The starting design is a 124-residue nanobody directed at a DUF4352 domain-containing protein from Streptomyces. All structures and binding outcomes here are predictions, with no measured affinities behind them.

Target sequence: MRYRTATTALATLLLTAGCSSNGSSSADPEQAKPRAAAEDKPSPTASKPQQPTKLGVTWRWKNDEDPEFGDLAGSITAISYKQPISGVYPPDQPGEEWGRLMVKMCVTKGDVNVSQFPWHVAYDDGTRIEVTGNSGGDFPRPEFPMDATVKPGDCARGGIMFPVPKGERPDRVVYEPEGADAAEWKVPAKG

Starting nanobody: EVQLVESGGGLVRAGGSLRLSCAASLRTSIRNITLMGWFRQDPGKEREFVAAIIERVNHKSYPDSVKGRFTISKDNARNAVYLQMNNLKPEDTAVYYCAVLVRRRGSFVTEFYWGQGTQVTVSS

Backbone model:
């Protein structure tokens, strides 16, 4: 017979197998999802408690990759919630009363700014109530700052006033700066 | 970085009106901004909150001292915030500061950034 095909056949098989593995590698480039995740995601610098947690539970946090401010660390606690608050001129809208959230934010590393504005109260029906921006006057002391810097080893502790519907306690209190996952504390049905 | 430029201050008689403007730089295009607003400071006093928009819910907050007289508004296309001040009183005399409260990237910490301030003077 004509040609000695043995060698040629064997080489062809090997090549076929090679192509197969090449093609399927598939791999890869990117199984990948395209690109990097957005840099602006909250860093896992500290574990938040499972949501919502009990009033008085302290959440510790850390941010050690902020190029502008350096290493920062501290804690956040929603201490207590009381409603109604008496002895103070009522909120503007009829049918509202004051609820008071006592919070504490402590710093262990870096200088940290604190504010009332990232805080709100929330109801089961999706209603959220923001701070009013009122301060001073007949509001109970201490008040949590609108804007203050807290140094390492120090804390800011004070009340935040919310204009809430009379007799309707919020489900939870929430710390939620824009773009971050919320930290939440459950408000007991009775205080 | 956040950069804020205020304008619209000046001298006005009691009962008059002014409109303050604040333009944020393009690099501050609304990400991680918790609040945009206005504060004011009298000579010798602490800085006082005047008005803000809570960005997440587009909620406008005012203390009782200005409620009903001042209105904050926002123009997303211009990346700007405005303060309309009506029925001005001598006690409204202050330096008015534009402010944004920003969440630091990758954290739960916030920080205020401030403009240079614009003087509002209300004469009797």
């Amino acid at each position: 017979m004509r040609y000695r095909t043995a060698t040629t056949a064997l080489a062809t098989l090997l090549l076929t197998a090679g192509c197969s593995s090449n093609g399927s590698s598939s791999a890869d480039p990117e199984q990948a999802k395209p690109r990097a995740a957005a840099e602006d995601k909250p860093s896992p610098t500290a574990s938040k408690p499972q949501q919502p947690t009990k009033l008085g539970v302290t959440w510790r946090w850390k941010n050690d990759e902020d190029p502008e401010f350096g290493d920062l660390a501290g804690s956040i606690t929603a201490i207590s919630y009381k409603q109604p608050i008496s002895g103070v001129y009522p909120p503007d809208q009829p049918g509202e009363e004051w609820g008071r959230l006592m919070v504490k934010m402590c710093v262990t590393k870096g200088d940290v700014n604190v504010s009332q504005f990232p805080w709100h109260v929330a109801y089961d029906d999706g209603t959220r109530i923001e701070v009013t921006g009122n301060s001073g006057g007949d509001f109970p002391r201490p008040e949590f700052p609108m804007d203050a810097t807290v140094k390492p080893g120090d804390c800011a502790r004070g009340g935040i006033m919310f204009p809430v519907p009379k007799g309707e306690r919020p489900d939870r209190v929430v710390y939620e700066p824009e773009g971050a996952d919320a930290a939440e504390w459950k408000v007991p049905a009775k205080g | 970085e956040v950069q804020l430029v205020e304008s619209g201050g000046g001298l006005v008689r009691a009962g008059g009106s002014l409109r303050l403007s604040c333009a944020a730089s393009l690099r501050t295009s609304i990400r991680n901004i918790t609040l945009m607003g206005w504060f004011r400071q009298d000579p010798g006093k602490e800085r006082e909150f005047v008005a803000a928009i809570i960005e997440r819910v587009n909620h406008k907050s005012y203390p009782d001292s200005v409620k009903g007289r001042f209105t904050i508004s926002k123009d997303n296309a211009r990346n700007a915030v405005y303060l309309q001040m009506n029925n001005l009183k001598p006690e409204d005399t202050a330096v008015y500061y534009c402010a944004v409260l920003v969440r630091r990237r990758g954290s739960f910490v916030t920080e205020f950034y401030w403009g240079q301030g614009t003087q509002v003077t209300v004469s009797s």

Numbering is sequential along each chain and follows no antibody scheme. The binder's CDR3 loop makes the most extensive contact, lying against target residues including W61, F69, L72, Y175 and P177. CDR1 and framework residue F49 cover the target's F117 and P118. In CDR2, R56 forms salt bridges with the target's E130 and E176. Each design is built on the running best and compared with it.

The first design makes the substitution F112L in CDR3, where the phenylalanine rests against the target's F117 and D147. Predicted affinity falls sharply, and the starting design remains the running best. No reliable binding pose emerges. Leucine is also hydrophobic, but it may lack the broad, flat surface needed to fill this space or support the loop.

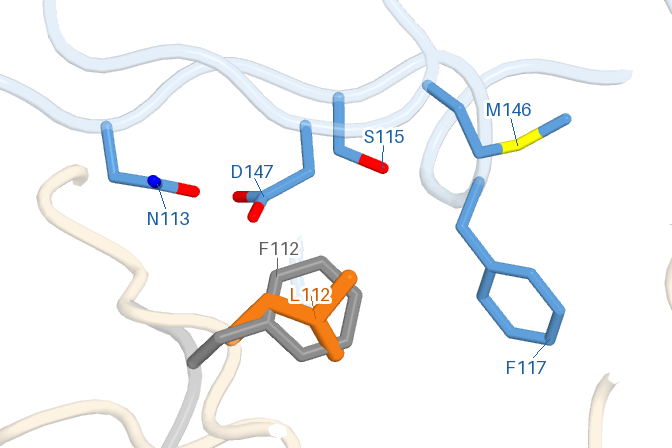
F112L near target residues S115, F117 and D147, with the old side chain gray, the new one orange and the target's residues blue. Here and below, any dashes link polar atoms that lie close in one sampled model; the discussion ignores those that don't recur across predictions.

R104L replaces a CDR3 arginine that lies against the target's F69 and L72. The design ranks higher and becomes the running best. Leucine keeps the F69 contact, and binder T110 gains a hydrogen bond to the target's N113. A compact nonpolar side chain probably suits this greasy patch better than a long, charged one.

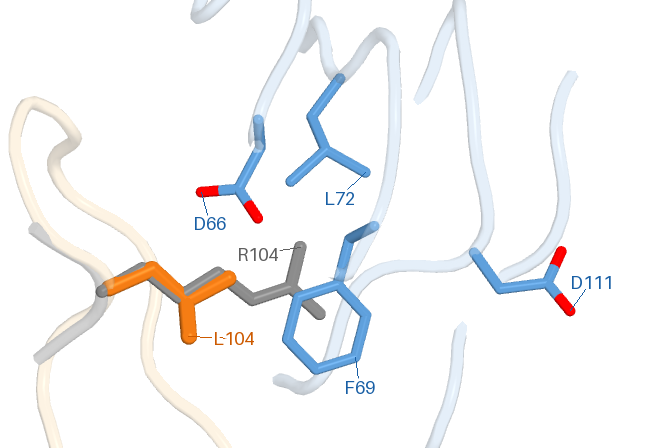
R104L beside target residues F69 and L72.

I33V shortens a CDR1 side chain that only grazes the target's E178. The substitution is predicted to be neutral and is not kept. Valine grazes the same residue, so the missing methyl group seems to contribute little, and a new contact between binder R47 and target Y3 brings no evident benefit.

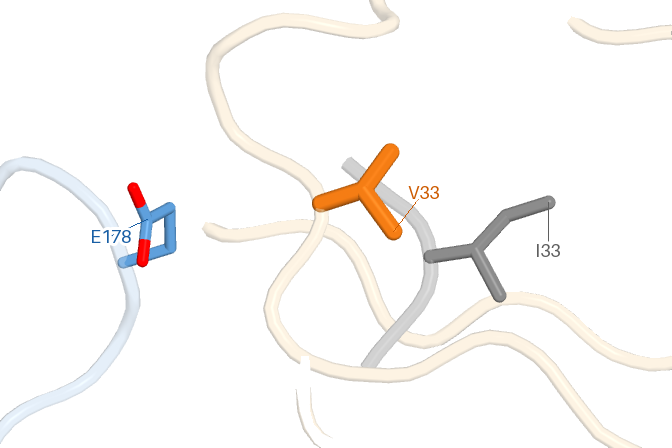
I33V near target residue E178.

L104F puts an aromatic ring in place of the leucine touching the target's F69. The result is a large predicted loss, so leucine stays. Phenylalanine still reaches F69, but the pose shifts. Despite new hydrogen bonds elsewhere, binder T34, V57 and E111 lose their contacts with target P118, E130 and F69, respectively. The ring may be too bulky to fit without displacing the binder.

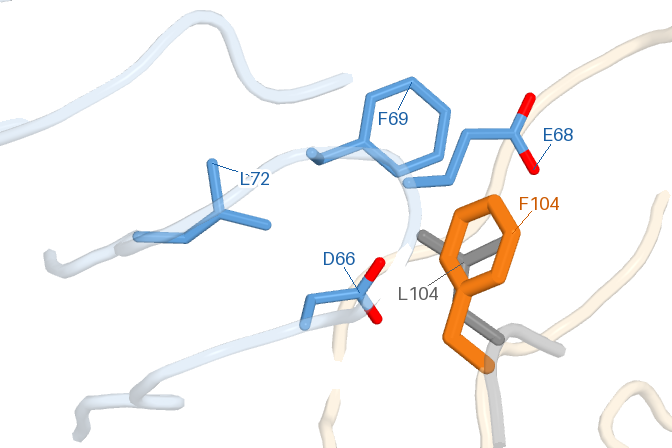
L104F with target residues E68, F69 and L72.

T110Q and E111Y come together in CDR3, where T110 hydrogen-bonds to the target's N113 and E111 touches its F69. The pair is expected to reduce affinity and is dropped. Glutamine gives up the hydrogen bond and lies against target P118 and P177, while tyrosine covers F69 and L72. Binder T34 loses its contact with P118. The longer glutamine may crowd that spot, although either substitution could be responsible.

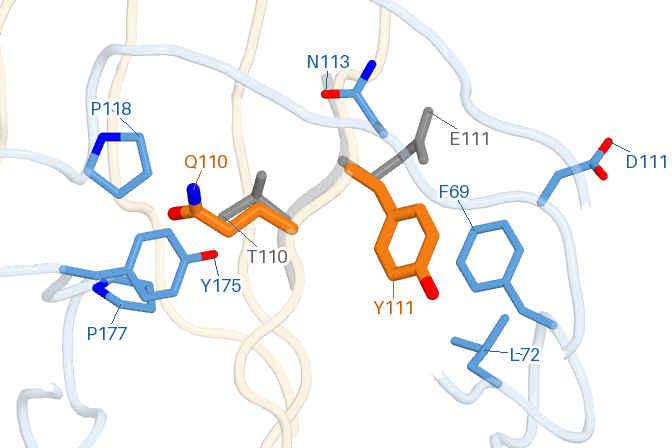
T110Q and E111Y among target residues F69, L72, N113, P118 and P177.

The next design combines R56K with S107N. Besides its two salt bridges, R56 hydrogen-bonds to the target's H120 and E176 backbone and sits near the like-charged R128. In CDR3, S107 touches the target's N63. Predicted affinity holds steady, and neither substitution is kept. Lysine retains only the contact and salt bridge with E176, while asparagine adds a hydrogen bond to N63. Either the arginine's wider network is dispensable, or the new bond and reduced repulsion make up for it.

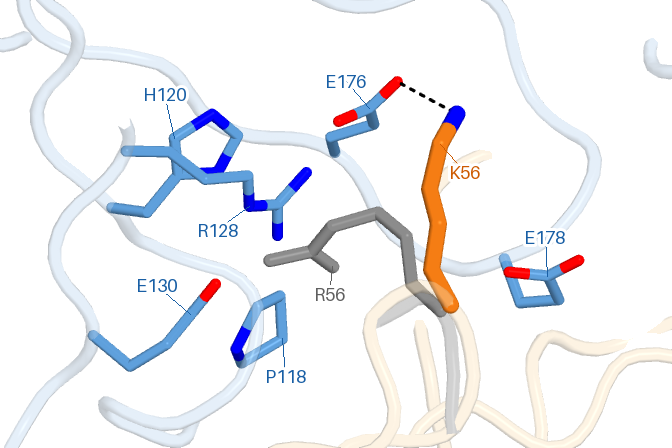
R56K with target residues H120, R128, E130 and E176.

R56K appears again, now with S61Y, which replaces a CDR2 serine hydrogen-bonded to the backbone of the target's V131. This design ranks much lower and is discarded. It yields no dependable pose. Because lysine was tolerated in the previous pairing, suspicion falls on the tyrosine, which may be too large for a position so close to the target's backbone.

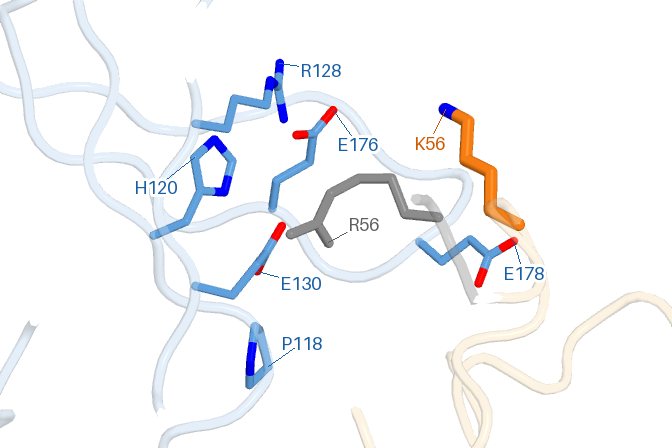
R56K shown against target residues H120, E130 and E176.

Y113F removes the hydroxyl from a CDR3 tyrosine that hydrogen-bonds to the target's E68. The design ranks about level with the running best, which stays. The ring now touches target R4 and F69, and binder F112 loses contact with F117. The hydrogen bond appears to be worth little, as is common where water competes for the same partners.

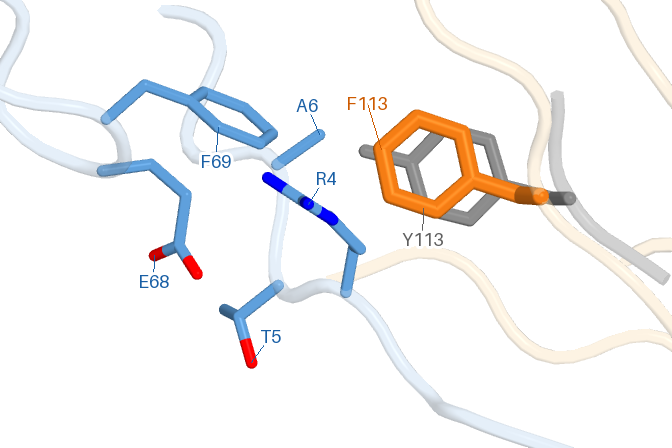
Y113F near target residues R4, E68 and F69.

S61T is paired with R103I. The serine bonds to the target's V131 backbone, while the CDR3 arginine lies along target P177, G179 and A180 and bonds to the E178 backbone. The pair is predicted to be neutral and is not carried forward. Threonine bonds to the backbones of both V131 and T132, and isoleucine keeps contact with P177 and A180. The pose shifts, giving binder R31 a salt bridge to target D66 but separating binder L104 from F69. Gains and losses plausibly cancel.

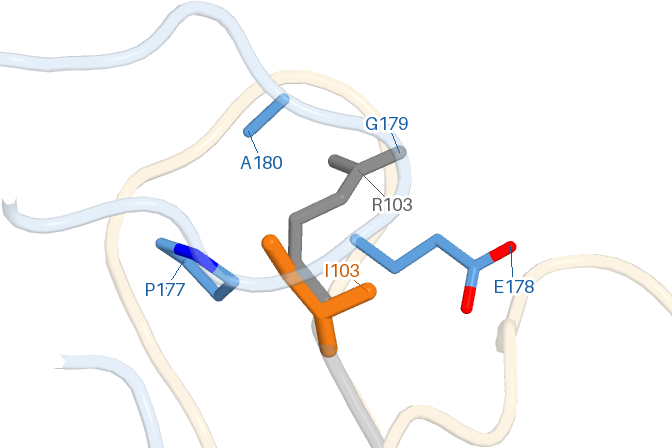
R103I beside target residues P177 to A180, with the old binder laid onto the new pose.

L104R restores the original arginine in place of the leucine on the target's F69, and F108L accompanies it. The CDR3 residue F108 touches target K48, W59 and A180, and its backbone hydrogen-bonds to Y175. Predicted affinity drops steeply, so both are rejected. Arginine still meets F69, but leucine at 108 keeps only the backbone bond, and binder T110 loses its bond to N113. Arginine already ranked below leucine at 104, and lost packing at 108 probably adds to the cost.

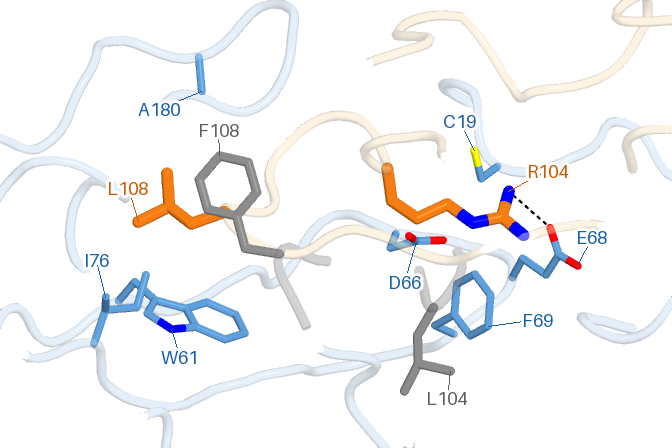
L104R and F108L with target residues W61, F69, I76 and A180.

F108P changes that same phenylalanine, while E111R reverses the charge of the glutamate touching the target's F69. Together they give a predicted gain and form the new running best. Proline keeps the backbone bond to Y175 and nestles against target W59, W61 and I76, and binder S107 now also touches W61. Arginine maintains the F69 contact. Proline often packs well on tryptophan and may stiffen the loop, while a positive charge may suit the nearby acidic target residues. Their contributions cannot be separated.

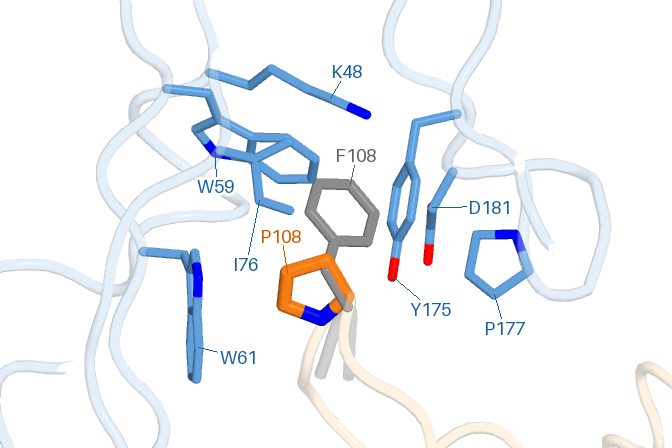
F108P against target residues W59, W61, I76 and Y175.

L35A trims a CDR1 leucine resting on the target's F117, and G106F adds a ring to a CDR3 glycine that merely brushes target K62 and N63. The combination is expected to enhance affinity and becomes the running best. Alanine still touches F117, while phenylalanine packs against target P44 and bonds to N63 through its backbone. In the framework, F39 gains contact with target D147, R47 forms a salt bridge with it, and F49 reaches M146. The smaller residue at 35 may let this face settle closer, though the new ring could matter as much.

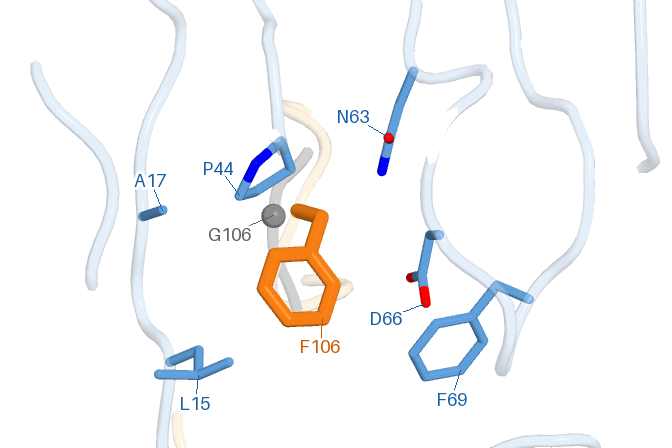
G106F near target residues P44 and N63.

L101R and P108I alter two CDR3 positions, the leucine on the target's F117 and the proline against its W59, W61 and I76. The pair is predicted to be strongly deleterious and is set aside. No credible pose is found. Burying a charge beside F117 could be costly, as could losing proline's shape and rigidity.

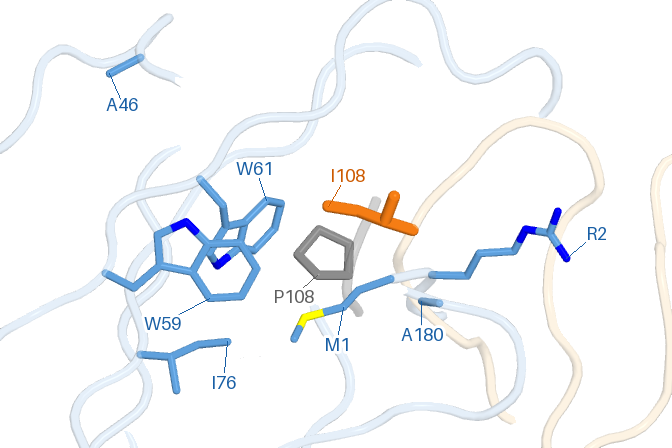
P108I with target residues W59, W61 and I76.

N32F changes a CDR1 residue that skims the target's E178 and G179, and Y113K replaces a tyrosine that now has no consistent target contact. Predicted affinity falls, leaving the running best in place. Phenylalanine skims the same residues, and lysine only brushes target E68 and F69. These contacts do not explain the loss.

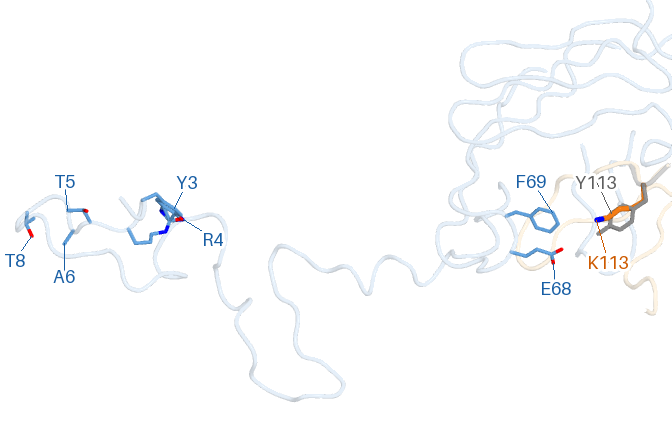
Y113K near target residues E68 and F69.

I54Y and R111Y introduce two tyrosines. In CDR2, I54 touches the target's F117, while R111 now hydrogen-bonds to the backbone of the target's D111. A large predicted loss follows, and neither is retained. Y54 adds a bond to the F117 backbone and touches E130, while Y111 keeps the D111 bond and spreads over target F69, L72 and N113. However, the pose shifts, and binder T34, A35 and F39 lose their contacts with P118, F117 and D147, respectively. The added bulk seems to gain local contact at the expense of the overall fit.

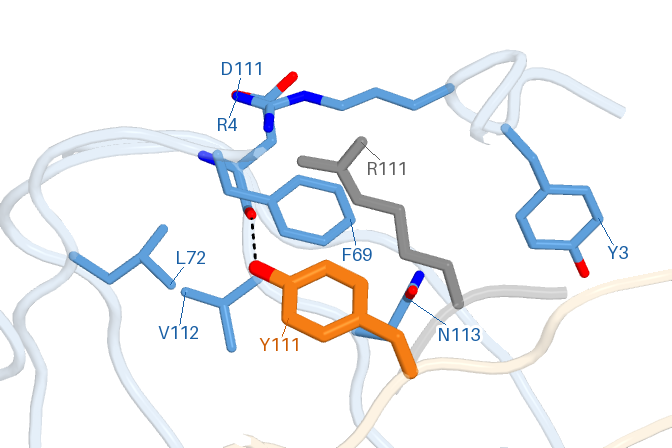
R111Y among target residues F69, L72, D111 and N113.

R111G removes the side chain from that same arginine, and Y113R replaces the tyrosine that lacks a steady partner. The design ranks far lower and is not kept. Glycine loses the bond to target D111 and just grazes N113, while the new arginine touches F69. Binder R47 loses its salt bridge to D147, and F106 leaves P44. Glycine may loosen the loop, but both designs with a basic residue at 113 rank lower, so that position may share the blame.

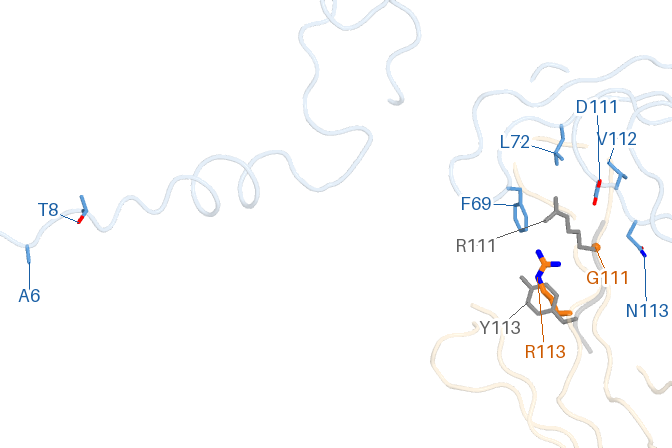
R111G and Y113R with target residues F69, D111 and N113.

The best design overall carries L35A, R104L, G106F, F108P and E111R. It ranks far above the start, and its interface is predicted with confidence.

Final nanobody: EVQLVESGGGLVRAGGSLRLSCAASLRTSIRNITAMGWFRQDPGKEREFVAAIIERVNHKSYPDSVKGRFTISKDNARNAVYLQMNNLKPEDTAVYYCAVLVRLRFSPVTRFYWGQGTQVTVSS

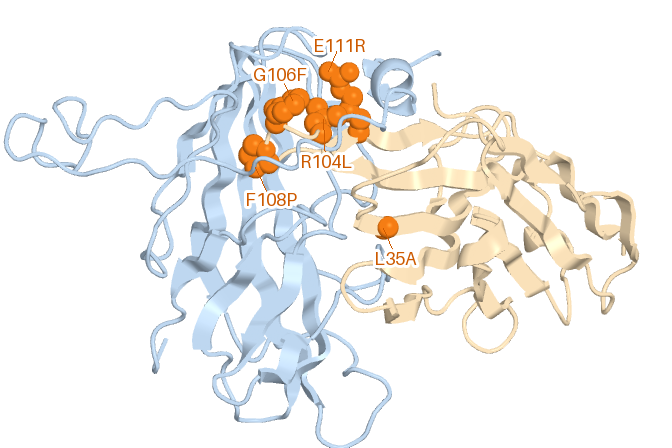
The whole final complex, with the target pale blue, the binder pale orange and the side chains that differ from the start as orange spheres.

For this target, the predictions favor closely fitted nonpolar packing on three patches. The target's F117 is covered by binder T34, A35, F49, I54 and L101, with phenylalanine preferred over leucine nearby at 112. Its F69 suits leucine at 104 better than arginine or phenylalanine. Its W59, W61 and I76 accommodate proline at 108. Proline at 108 with arginine at 111, and alanine at 35 with phenylalanine at 106, are supported only as pairs.

Around these patches, the favored designs keep a small hydroxyl-bearing residue at binder position 61, threonine at 110, and positive charges at 47 and 56 facing the target's D147 and E176. Positions 33 and 113 tolerate conservative changes. The predictions argue against a ring at 104 and, less directly because the substitutions came in pairs, against tyrosine at 54, 61 or 111, glycine at 111, and positive charge at 101 or 113. Extra contacts count for little when they pull the binder away from the patches it already covers.